# Designing a minibinder for a Xanthomonadales outer membrane beta-barrel protein

Target sequence: MKSNTTLYLLGLVAALSGNIAAASNWETSGYTGLGYVDENGIDDQSFSSSTSLVYRFNDTLGVEGGYTRFGDFKDNFDVTGGRAKAEVGIDGFTLGLNALINTGDSWYLTGRIGFWAWDADFKLSVPGTPTLRDSDSGTDLYAGAGFGYNFTERFGAGLGVSYYSVDVGGSNTGVYIVGLNTHYSFK

Starting minibinder: SPNLSPSERAALYKMLIITAFRLTGEIKATQKKIDASGGKDEEAKAIKQLLIDLFQETAKEAAELQ

The predicted pose of the binder on its target:
């Protein structure tokens, strides 16, 4: 018979492995679509996406961590001597709470709220001036909501929106994604 | 001051870039106001030109700090 230490270690590994498998509480969540700036004078749109890994405490609530990227927002306008171009790219890491409510008829509702650590990259092209570049970073709130249909026990898709606060230089601006919401369970 | 420290130059540069980006938004918003009037809002046209001049001056000042 192997020593009691060997049997204890095998039992501990089996218990941890069984706990992980029995608590298969991991999911992914996503928002993919068009990104917008929350400002009246801005018509620019960009392809944008947010992907999160979710750990469920129960069938509804979990903690999420992930990454969000907005495609570059670009703007051109006439100035003295030519055209100016302003470009900003924004991305960041998210950490927050996630809720998923499954209805009895395969519909779902979902919501998220948390904080994201974002980076913004600025580029400015102005006639008569060398190209100007800068970057900034910060930590601000995000929130989102979506609804849709569970096509299988593990996969649902629908529509959603996520809003991300960006506080640059004391000015609070928002960016948001509107489009496809998805969730997938690793069960 | 002509003798800014490297950190003071970097901070001023960042402020000027942020200011220039805010001015782009104001120029666009003013242009939408002009467009909504069918090109008839003469006060908005004057404001737009002032914002463009300020934007270009802000960019020139930022470039001098590079």
């Amino acid at each position: 018979m192997k020593s009691n230490t060997t049997l204890y270690l095998l039992g501990l590994v089996a218990a941890l492995s069984g706990n992980i498998a029995a608590a298969s509480n991991w999911e992914t969540s996503g928002y993919t679509g068009l990104g917008y700036v929350d400002e009246n004078g801005i018509d620019d749109q960009s392809f944008s996406s947010s992907t999160s890994l979710v750990y469920r405490f129960n069938d509804t609530l979990g903690v999420e961590g992930g990454y969000t990227r907005f495609g570059d927002f670009k703007d051109n306008f006439d100035v003295t001597g030519g055209r100016a171009k302003a470009e900003v790219g924004i991305d960041g890491f998210t950490l927050g709470l996630n809720a998923l409510i499954n209805t009895g008829d395969s519909w779902y509702l979902t919501g998220r709220i948390g904080f994201w650590a974002w980076d913004a990259d600025f580029k400015l092209s102005v006639p008569g001036t060398p190209t100007l570049r800068d970057s900034d970073s910060g930590t601000d709130l995000y929130a989102g909501a979506g609804f849709g249909y569970n096509f299988t026990e593990r996969f649902g898709a629908g529509l959603g929106v996520s809003y991300y606060s960006v506080d640059v230089g004391g000015s609070n601006t928002g960016v948001y994604i509107v489009g496809l919401n998805t969730h997938y369970s690793f069960k | 001051s002509p003798n800014l420290s490297p950190s003071e130059r970097a901070a001023l540069y960042k402020m000027l870039i942020i200011t220039a980006f805010r001015l782009t938004g104001e120029i666009k918003a003013t242009q939408k106001k002009i467009d909504a009037s069918g090109g008839k809002d003469e006060e908005a046209k004057a404001i737009k030109q002032l914002l463009i001049d300020l934007f270009q001056e802000t960019a020139k000042e930022a470039a001098e700090l590079q």

All structures and binding outcomes here are computer predictions, not laboratory measurements.

## Around the target's V126 loop

What happens when the binder takes on K14R and A59K?

The pair is predicted to destabilize the complex greatly relative to the reference, meaning the best design so far, here the starting one. Binder K14 had a salt bridge to target D134, and A59 lay against target V126. The mutant cannot be placed reliably, so no new contacts explain the loss. One possibility is that a long, charged lysine fits poorly beside the nonpolar valine.

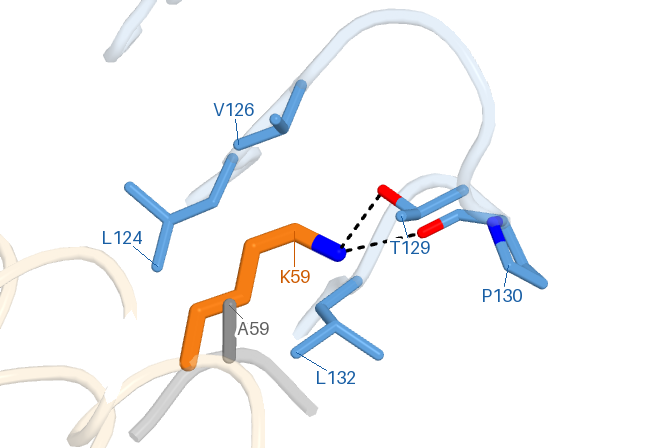
A59K near target L124, V126 and L132, with the old side chain gray, the new one orange and target residues blue. Dashes in these pictures mark polar contacts in a single prediction; a bond that most other predictions lack is treated as absent in the text.

How does K60R fare?

It comes out ahead in the prediction and becomes the reference. Lysine and arginine both carry a positive charge, and at this spot on binder helix 2 both merely graze target T129. The contacts do not explain the gain.

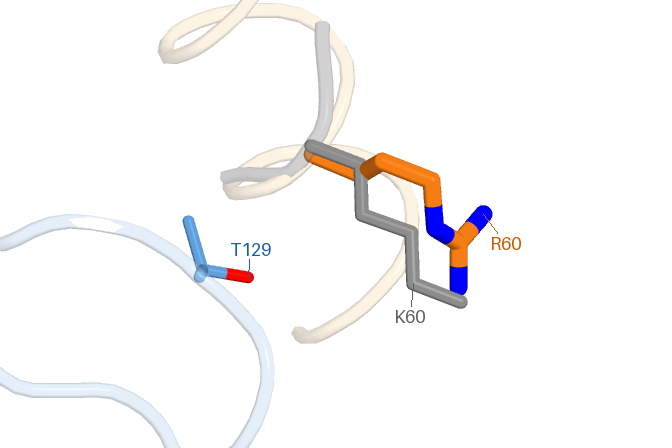
K60R beside target T129.

What is the effect of combining K14R, A59M and Q66M?

The combination is computed to be unfavorable and is dropped. Binder R14 forms salt bridges with target D134 and D136, while M66 trades a hydrogen bond to the backbone of target T131 for contact with L132. M59 reaches beyond target V126 to L124, S125 and L132, but binder F55 loses target L124 and binder A62 loses L132. The methionine may displace its neighbors, although its share of the result is not isolated.

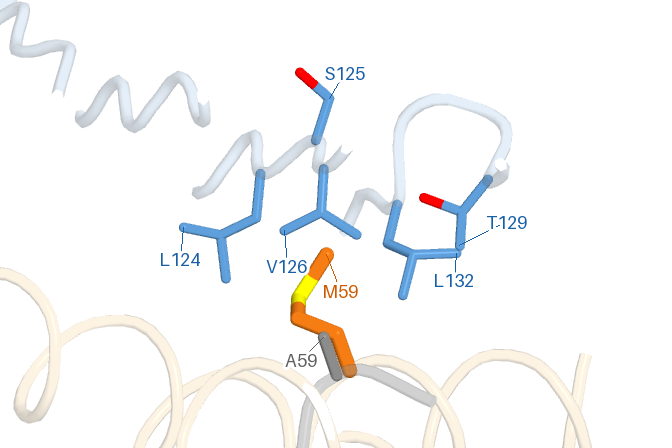
A59M among target L124, S125, V126 and L132.

## Helix 1 and the target's strands

What does T24V do in binder helix 1?

This mutation is predicted to stabilize the complex and is carried forward. Threonine rested on target F77; valine keeps that contact and adds target A86. The two side chains have nearly the same shape, so replacing a hydroxyl with a methyl group probably suits this nonpolar patch without demanding more room.

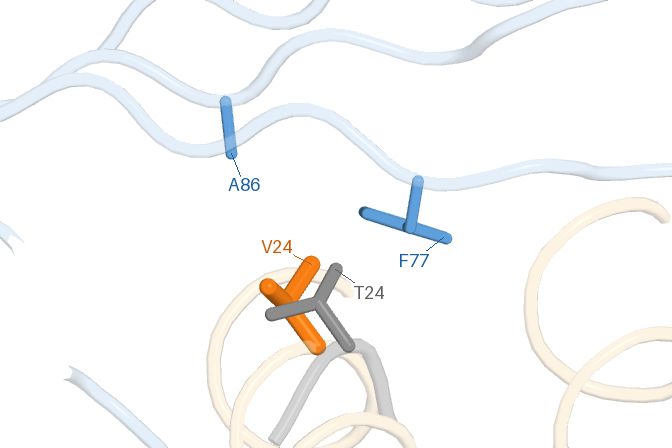
T24V next to target F77 and A86.

How does a design with F21L and F55W compare?

It falls far behind in the prediction and is discarded. In helix 1, binder F21 spanned target A86, E87, V88, F122 and L124, of which leucine retains only F122 and L124. In helix 2, W55 keeps most of the phenylalanine's partners but loses target L124. Both positions remain hydrophobic, which suggests that shape matters too, though either mutation could be responsible.

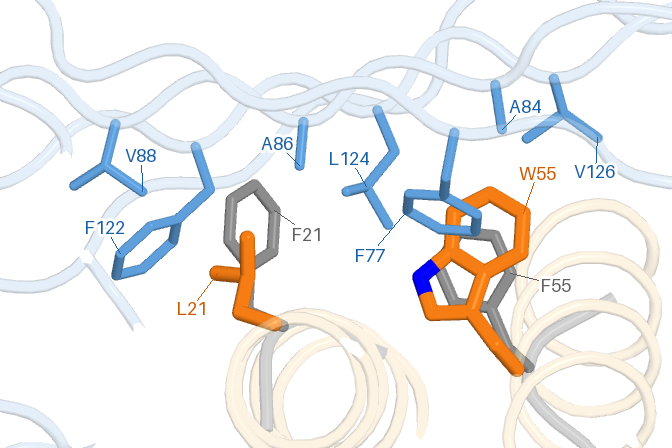
F21L and F55W with target F77, A86, F122, L124 and V126.

What follows from Y13H, G25N and E64A together?

The trio is computed to be favorable, and all three enter the reference. Binder Y13 lay along target L132, R133 and D134, whereas the smaller histidine concentrates on D134 and hydrogen bonds to it. Binder K14 exchanges its salt bridge with that aspartate for a backbone hydrogen bond. N25 rests against target I42, which glycine hardly reached, and position 64 has no lasting target contact either way. The new polar pairing may help, as may alanine's preference for helices, but the credit cannot be divided.

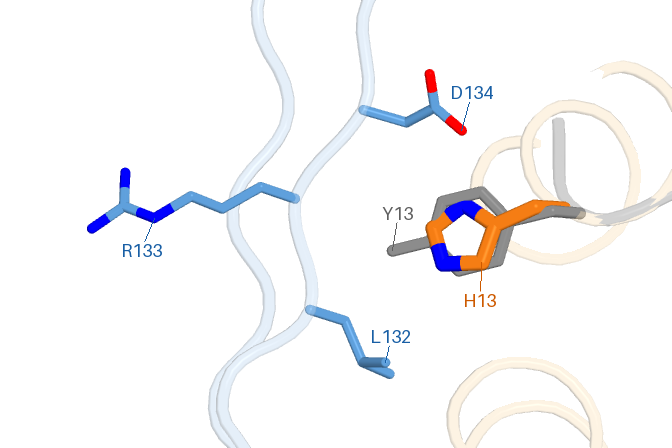
Y13H beside target L132, R133 and D134.

Where do L23Y and K28G leave the design?

They put it ahead in the prediction, and both are kept. Binder position 23 makes no persistent target contact as leucine or tyrosine, and G28 only brushes target G41, where lysine had rested. Elsewhere, binder V24 gains target D75 and binder A63 gains target T129. Removing the lysine might let the helices settle differently, but the changed residues' own contacts offer no clear explanation.

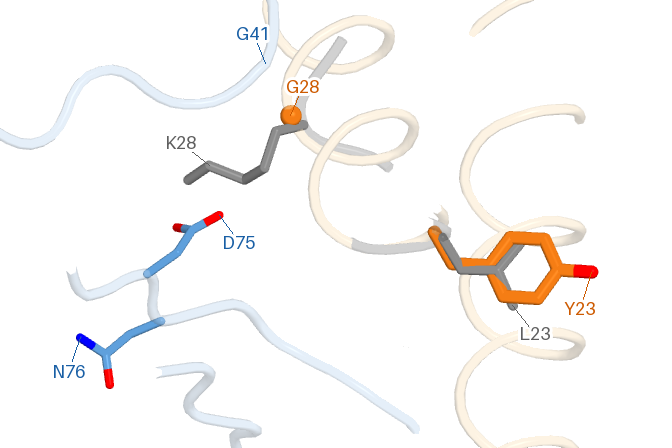
K28G and L23Y, with target G41, D75 and N76.

## The aromatic positions and their neighbors

What happens with A59Y alone?

The tyrosine is predicted to destabilize the complex, so alanine stays. Where binder A59 touched just target V126, Y59 also reaches L124, S125, T129 and L132, and hydrogen bonds to T129 and the backbone of P130. Meanwhile, binder Q56, A62 and A63 lose their packing against target T80, L132 and T129, respectively. A bulky side chain here may prop helix 2 away from the target, a reading that also fits the designs containing lysine and methionine.

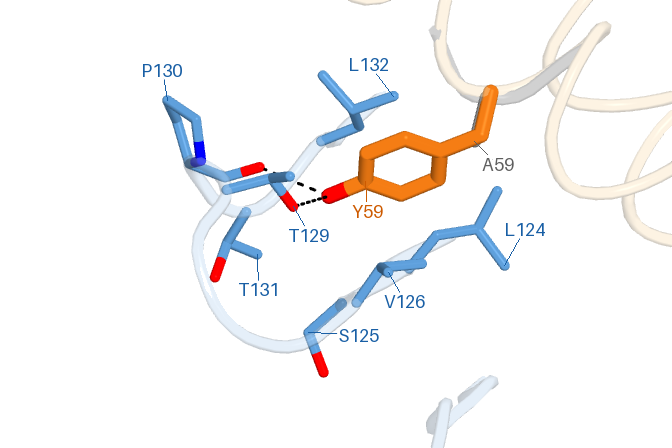
A59Y among target L124, V126, T129, P130 and L132.

How do I27V, I52V and F55S perform as a set?

They are computed to be highly unfavorable and are not kept. In the reference, binder I27 meets target F77, I52 meets V79, and F55 covers both along with A84, L124 and V126. No dependable binding arrangement emerges for the mutant. All three side chains shrink and serine is polar, so the design probably offers too little nonpolar surface to this patch.

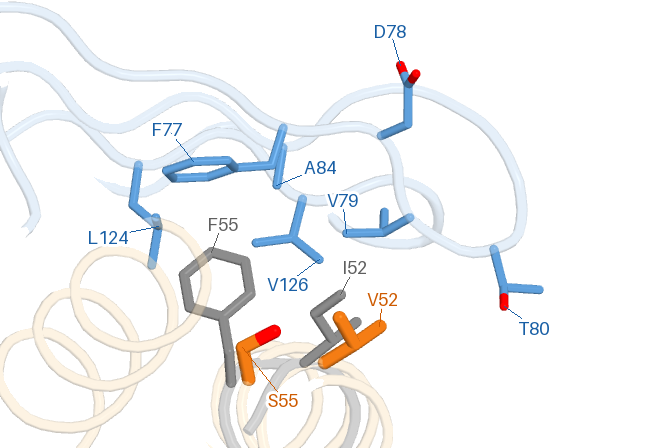
F55S and I52V near target F77, V79, A84, L124 and V126.

What about F21W paired with F55L?

This design trails the reference by a wide margin in the prediction and is set aside. Binder W21 gains target I42 and V88 while giving up E87 and K123. L55 holds on to target F77 alone, and binder H13 loses its hold on target D134. The reduced coverage at position 55 is a plausible cause, although the tryptophan may contribute.

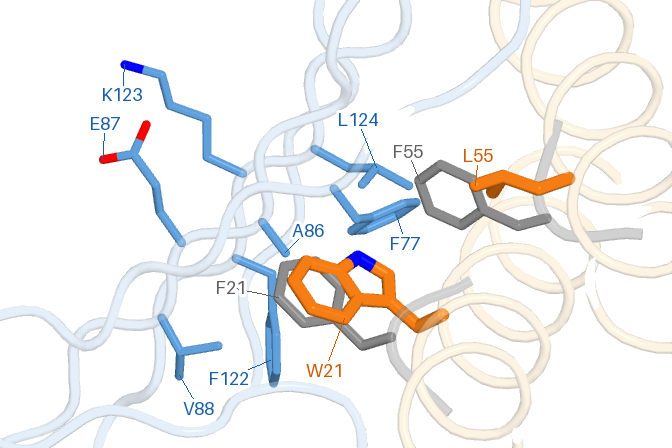
F21W and F55L with target F77, A86, V88, F122 and L124.

What results from F21R with K32V?

Together they are predicted to destabilize the complex severely, and neither is retained. Binder R21 forms salt bridges with target D134 and D136, but of the phenylalanine's partners it keeps only F122. V32 lacks the lysine's salt bridge to target D43 and its hydrogen bond to the backbone of N40. Both the uncovered nonpolar surface and the loss of these polar links could be costly.

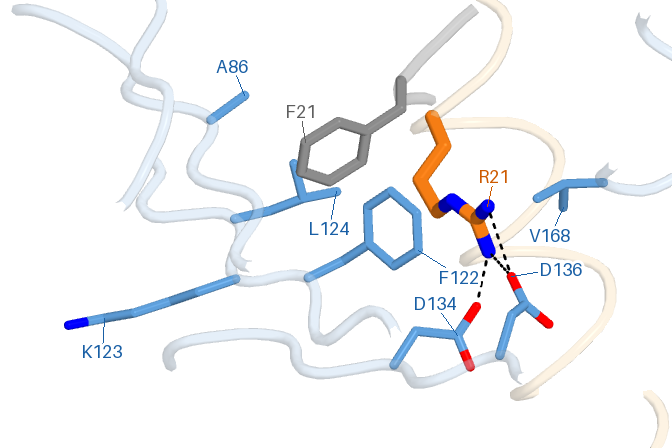
F21R near target A86, F122, L124, D134 and D136.

## Facing target L124 and D134

What is the effect of A20M?

It comes out about level in the prediction, leaving the reference unchanged. Binder A20 scarcely reaches target L124, while methionine settles against both L124 and L132. However, binder F21, A63 and Q66 lose contact with target K123, T129 and L132, respectively. The gains and losses may simply cancel.

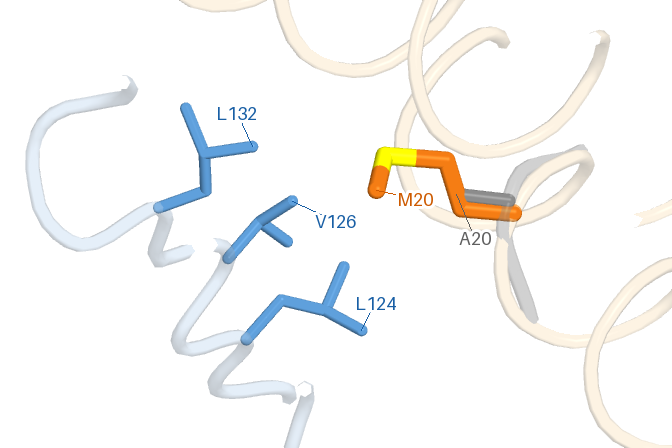
A20M beside target L124, V126 and L132.

How does I17K change the picture?

This single mutation is computed to be strongly unfavorable, so isoleucine remains. Binder I17 sits against target F122, L132 and D134. Lysine makes a salt bridge with D134 and a hydrogen bond to the backbone of R133, but leaves both hydrophobic partners, and binder H13 loses D134. Nonpolar packing appears to be worth more here than a new charge pair.

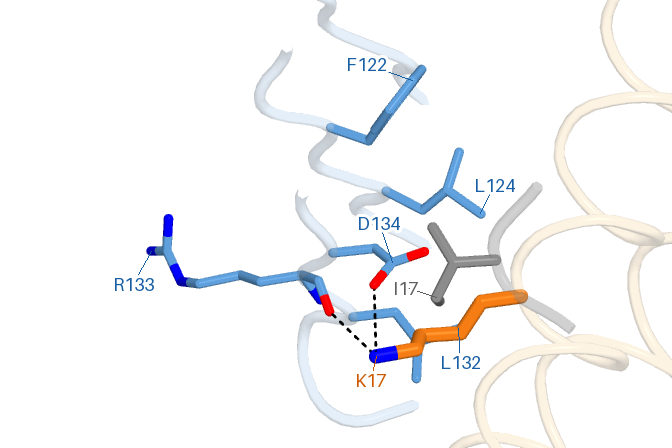
I17K among target F122, L132, R133 and D134.

What happens when F21W is combined with A63R?

The design ends up behind in the prediction and is not adopted. Binder W21 again adds target I42 and V88 and loses K123. R63, late in helix 2, keeps alanine's contacts with target T129 and P130 and adds L132. These contacts do not explain the setback. It is milder than with F21W and F55L, consistent with F55L having done harm there.

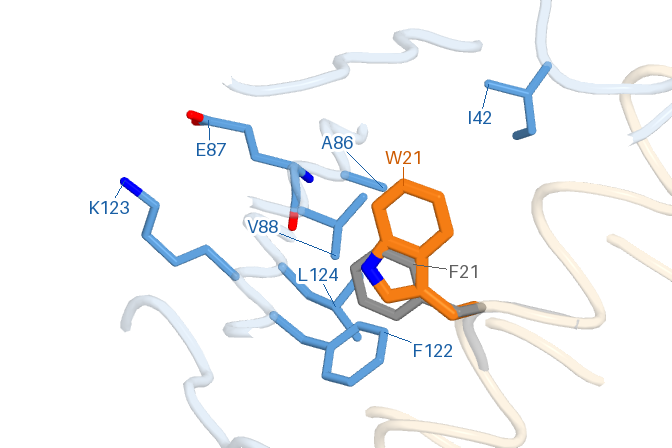
F21W with target I42, A86, V88, F122 and L124.

What does K14R do by itself?

It is computed to be roughly neutral, and the reference keeps lysine. Binder R14 preserves the backbone hydrogen bond to target D134 and the packing against D134 and D136, though not the salt bridge to D136. Either positive side chain seems acceptable by this acidic strand. That points toward the accompanying mutations in the earlier K14R designs, with the caution that the reference has since changed.

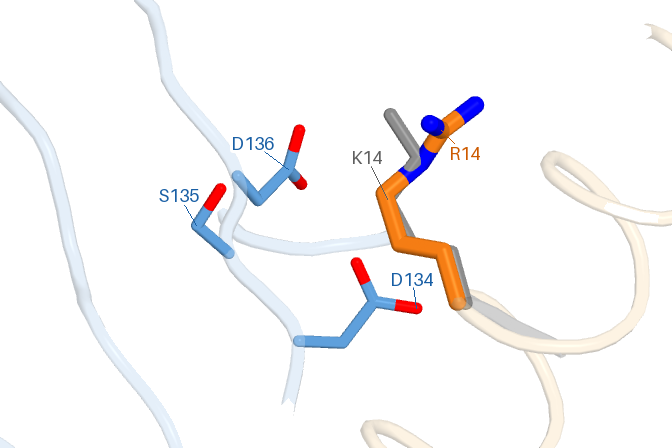
K14R beside target D134, S135 and D136.

## Across the central interface

How does F21R fare alongside N25S?

The pair is predicted to destabilize the complex heavily and is rejected. Binder R21 again pairs with target D134 and D136 while abandoning A86, E87, K123 and L124. S25 keeps the hydrogen bond that asparagine makes to target E39 in the reference, but loses the one to the backbone of G41. Two large losses with different accompanying mutations implicate the arginine, probably because salt bridges cannot replace the ring's broad packing.

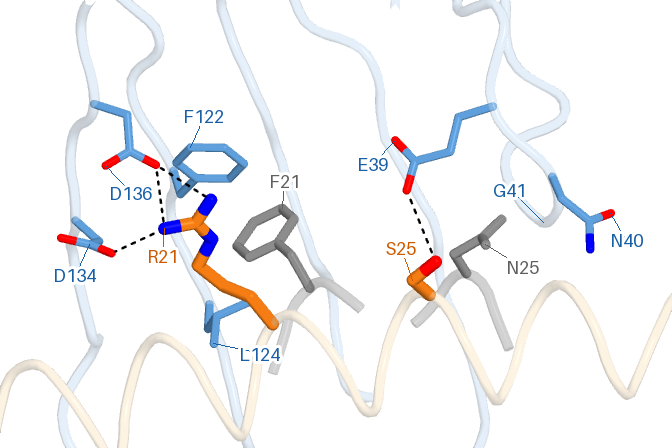
F21R and N25S with target E39, G41, F122, D134 and D136.

What comes of F55Y and Q66R?

They are computed to be unfavorable, and the reference stands. The added hydroxyl lets binder Y55 hydrogen bond to the backbone of target K85, but contact with V79 is lost. At the binder's C-terminus, R66 merely skims target P130, whereas glutamine lay against L132. Binder Q56 and A62 also lose packing contacts, so helix 2 may sit less snugly, through either mutation or both.

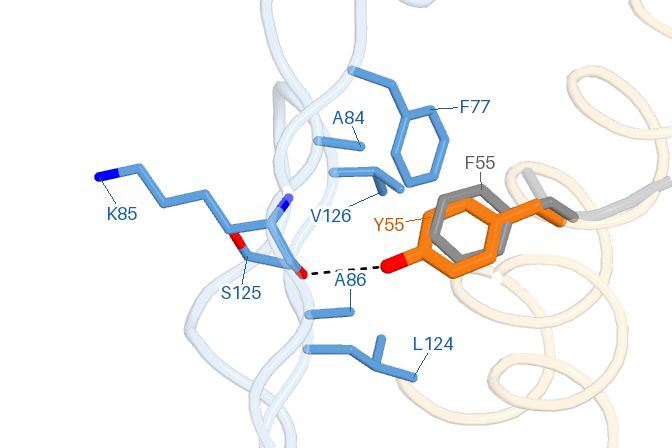
F55Y among target F77, A84, K85, L124 and V126.

What does A20P do?

It lands far behind in the prediction, so alanine is retained. Binder P20 makes firmer contact with target L124, but binder I17 loses target F122, and H13 and K14 each lose an interaction with target D134. Proline lacks the backbone NH needed for helical hydrogen bonding and probably distorts helix 1. Since methionine is tolerated here, the backbone is a likelier problem than size.

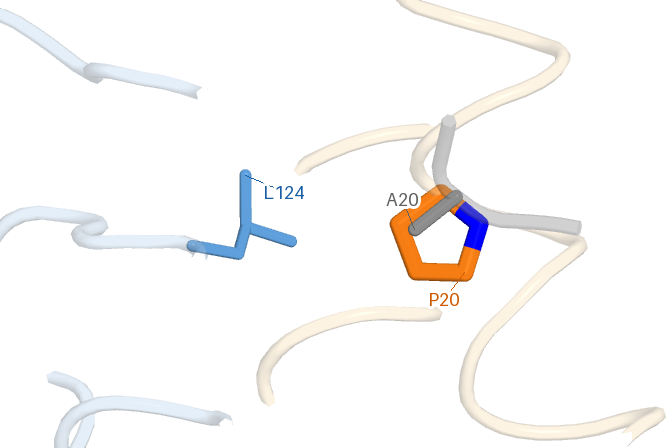
A20P next to target L124.

## The whole interface

The best design carries Y13H, L23Y, T24V, G25N, K28G, K60R and E64A. It comes out far ahead of the starting design in the prediction, with a confidently modelled interface.

Final minibinder: SPNLSPSERAALHKMLIITAFRYVNEIGATQKKIDASGGKDEEAKAIKQLLIDLFQETAREAAALQ

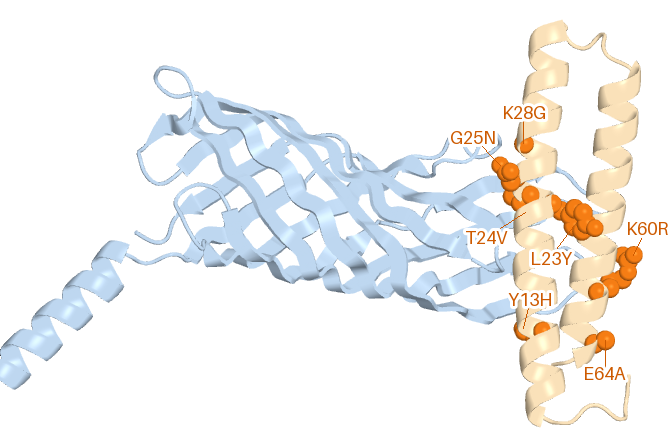
The final complex, with the target pale blue, the binder pale orange and side chains that differ from the start as orange spheres.

The predictions favor a closely fitted hydrophobic center. Binder I17 covers target F122 and L132, F21 spans target A86, F122 and L124, and F55 lies across target F77, V79, A84, L124 and V126. Every design that replaces either phenylalanine falls behind, although each also carries another mutation. Valine suits binder position 24 beside target F77 and A86, with binder I27 and I52 extending the nonpolar surface. Position 59, facing target V126, does best as a small alanine.

Polar side chains appear to belong at the edges. Binder H13 and a positive residue at 14 meet target D134 and D136, while binder R22, N25 and K32 pair with target S171, E39 and D43, respectively.

The predictions argue against charge at binder positions 17 and 21, bulk at 59, proline at 20, and shrinking the side chains that face target F77 and V79. Above all, they favor preserving the central packing over trading it for an extra salt bridge or hydrogen bond.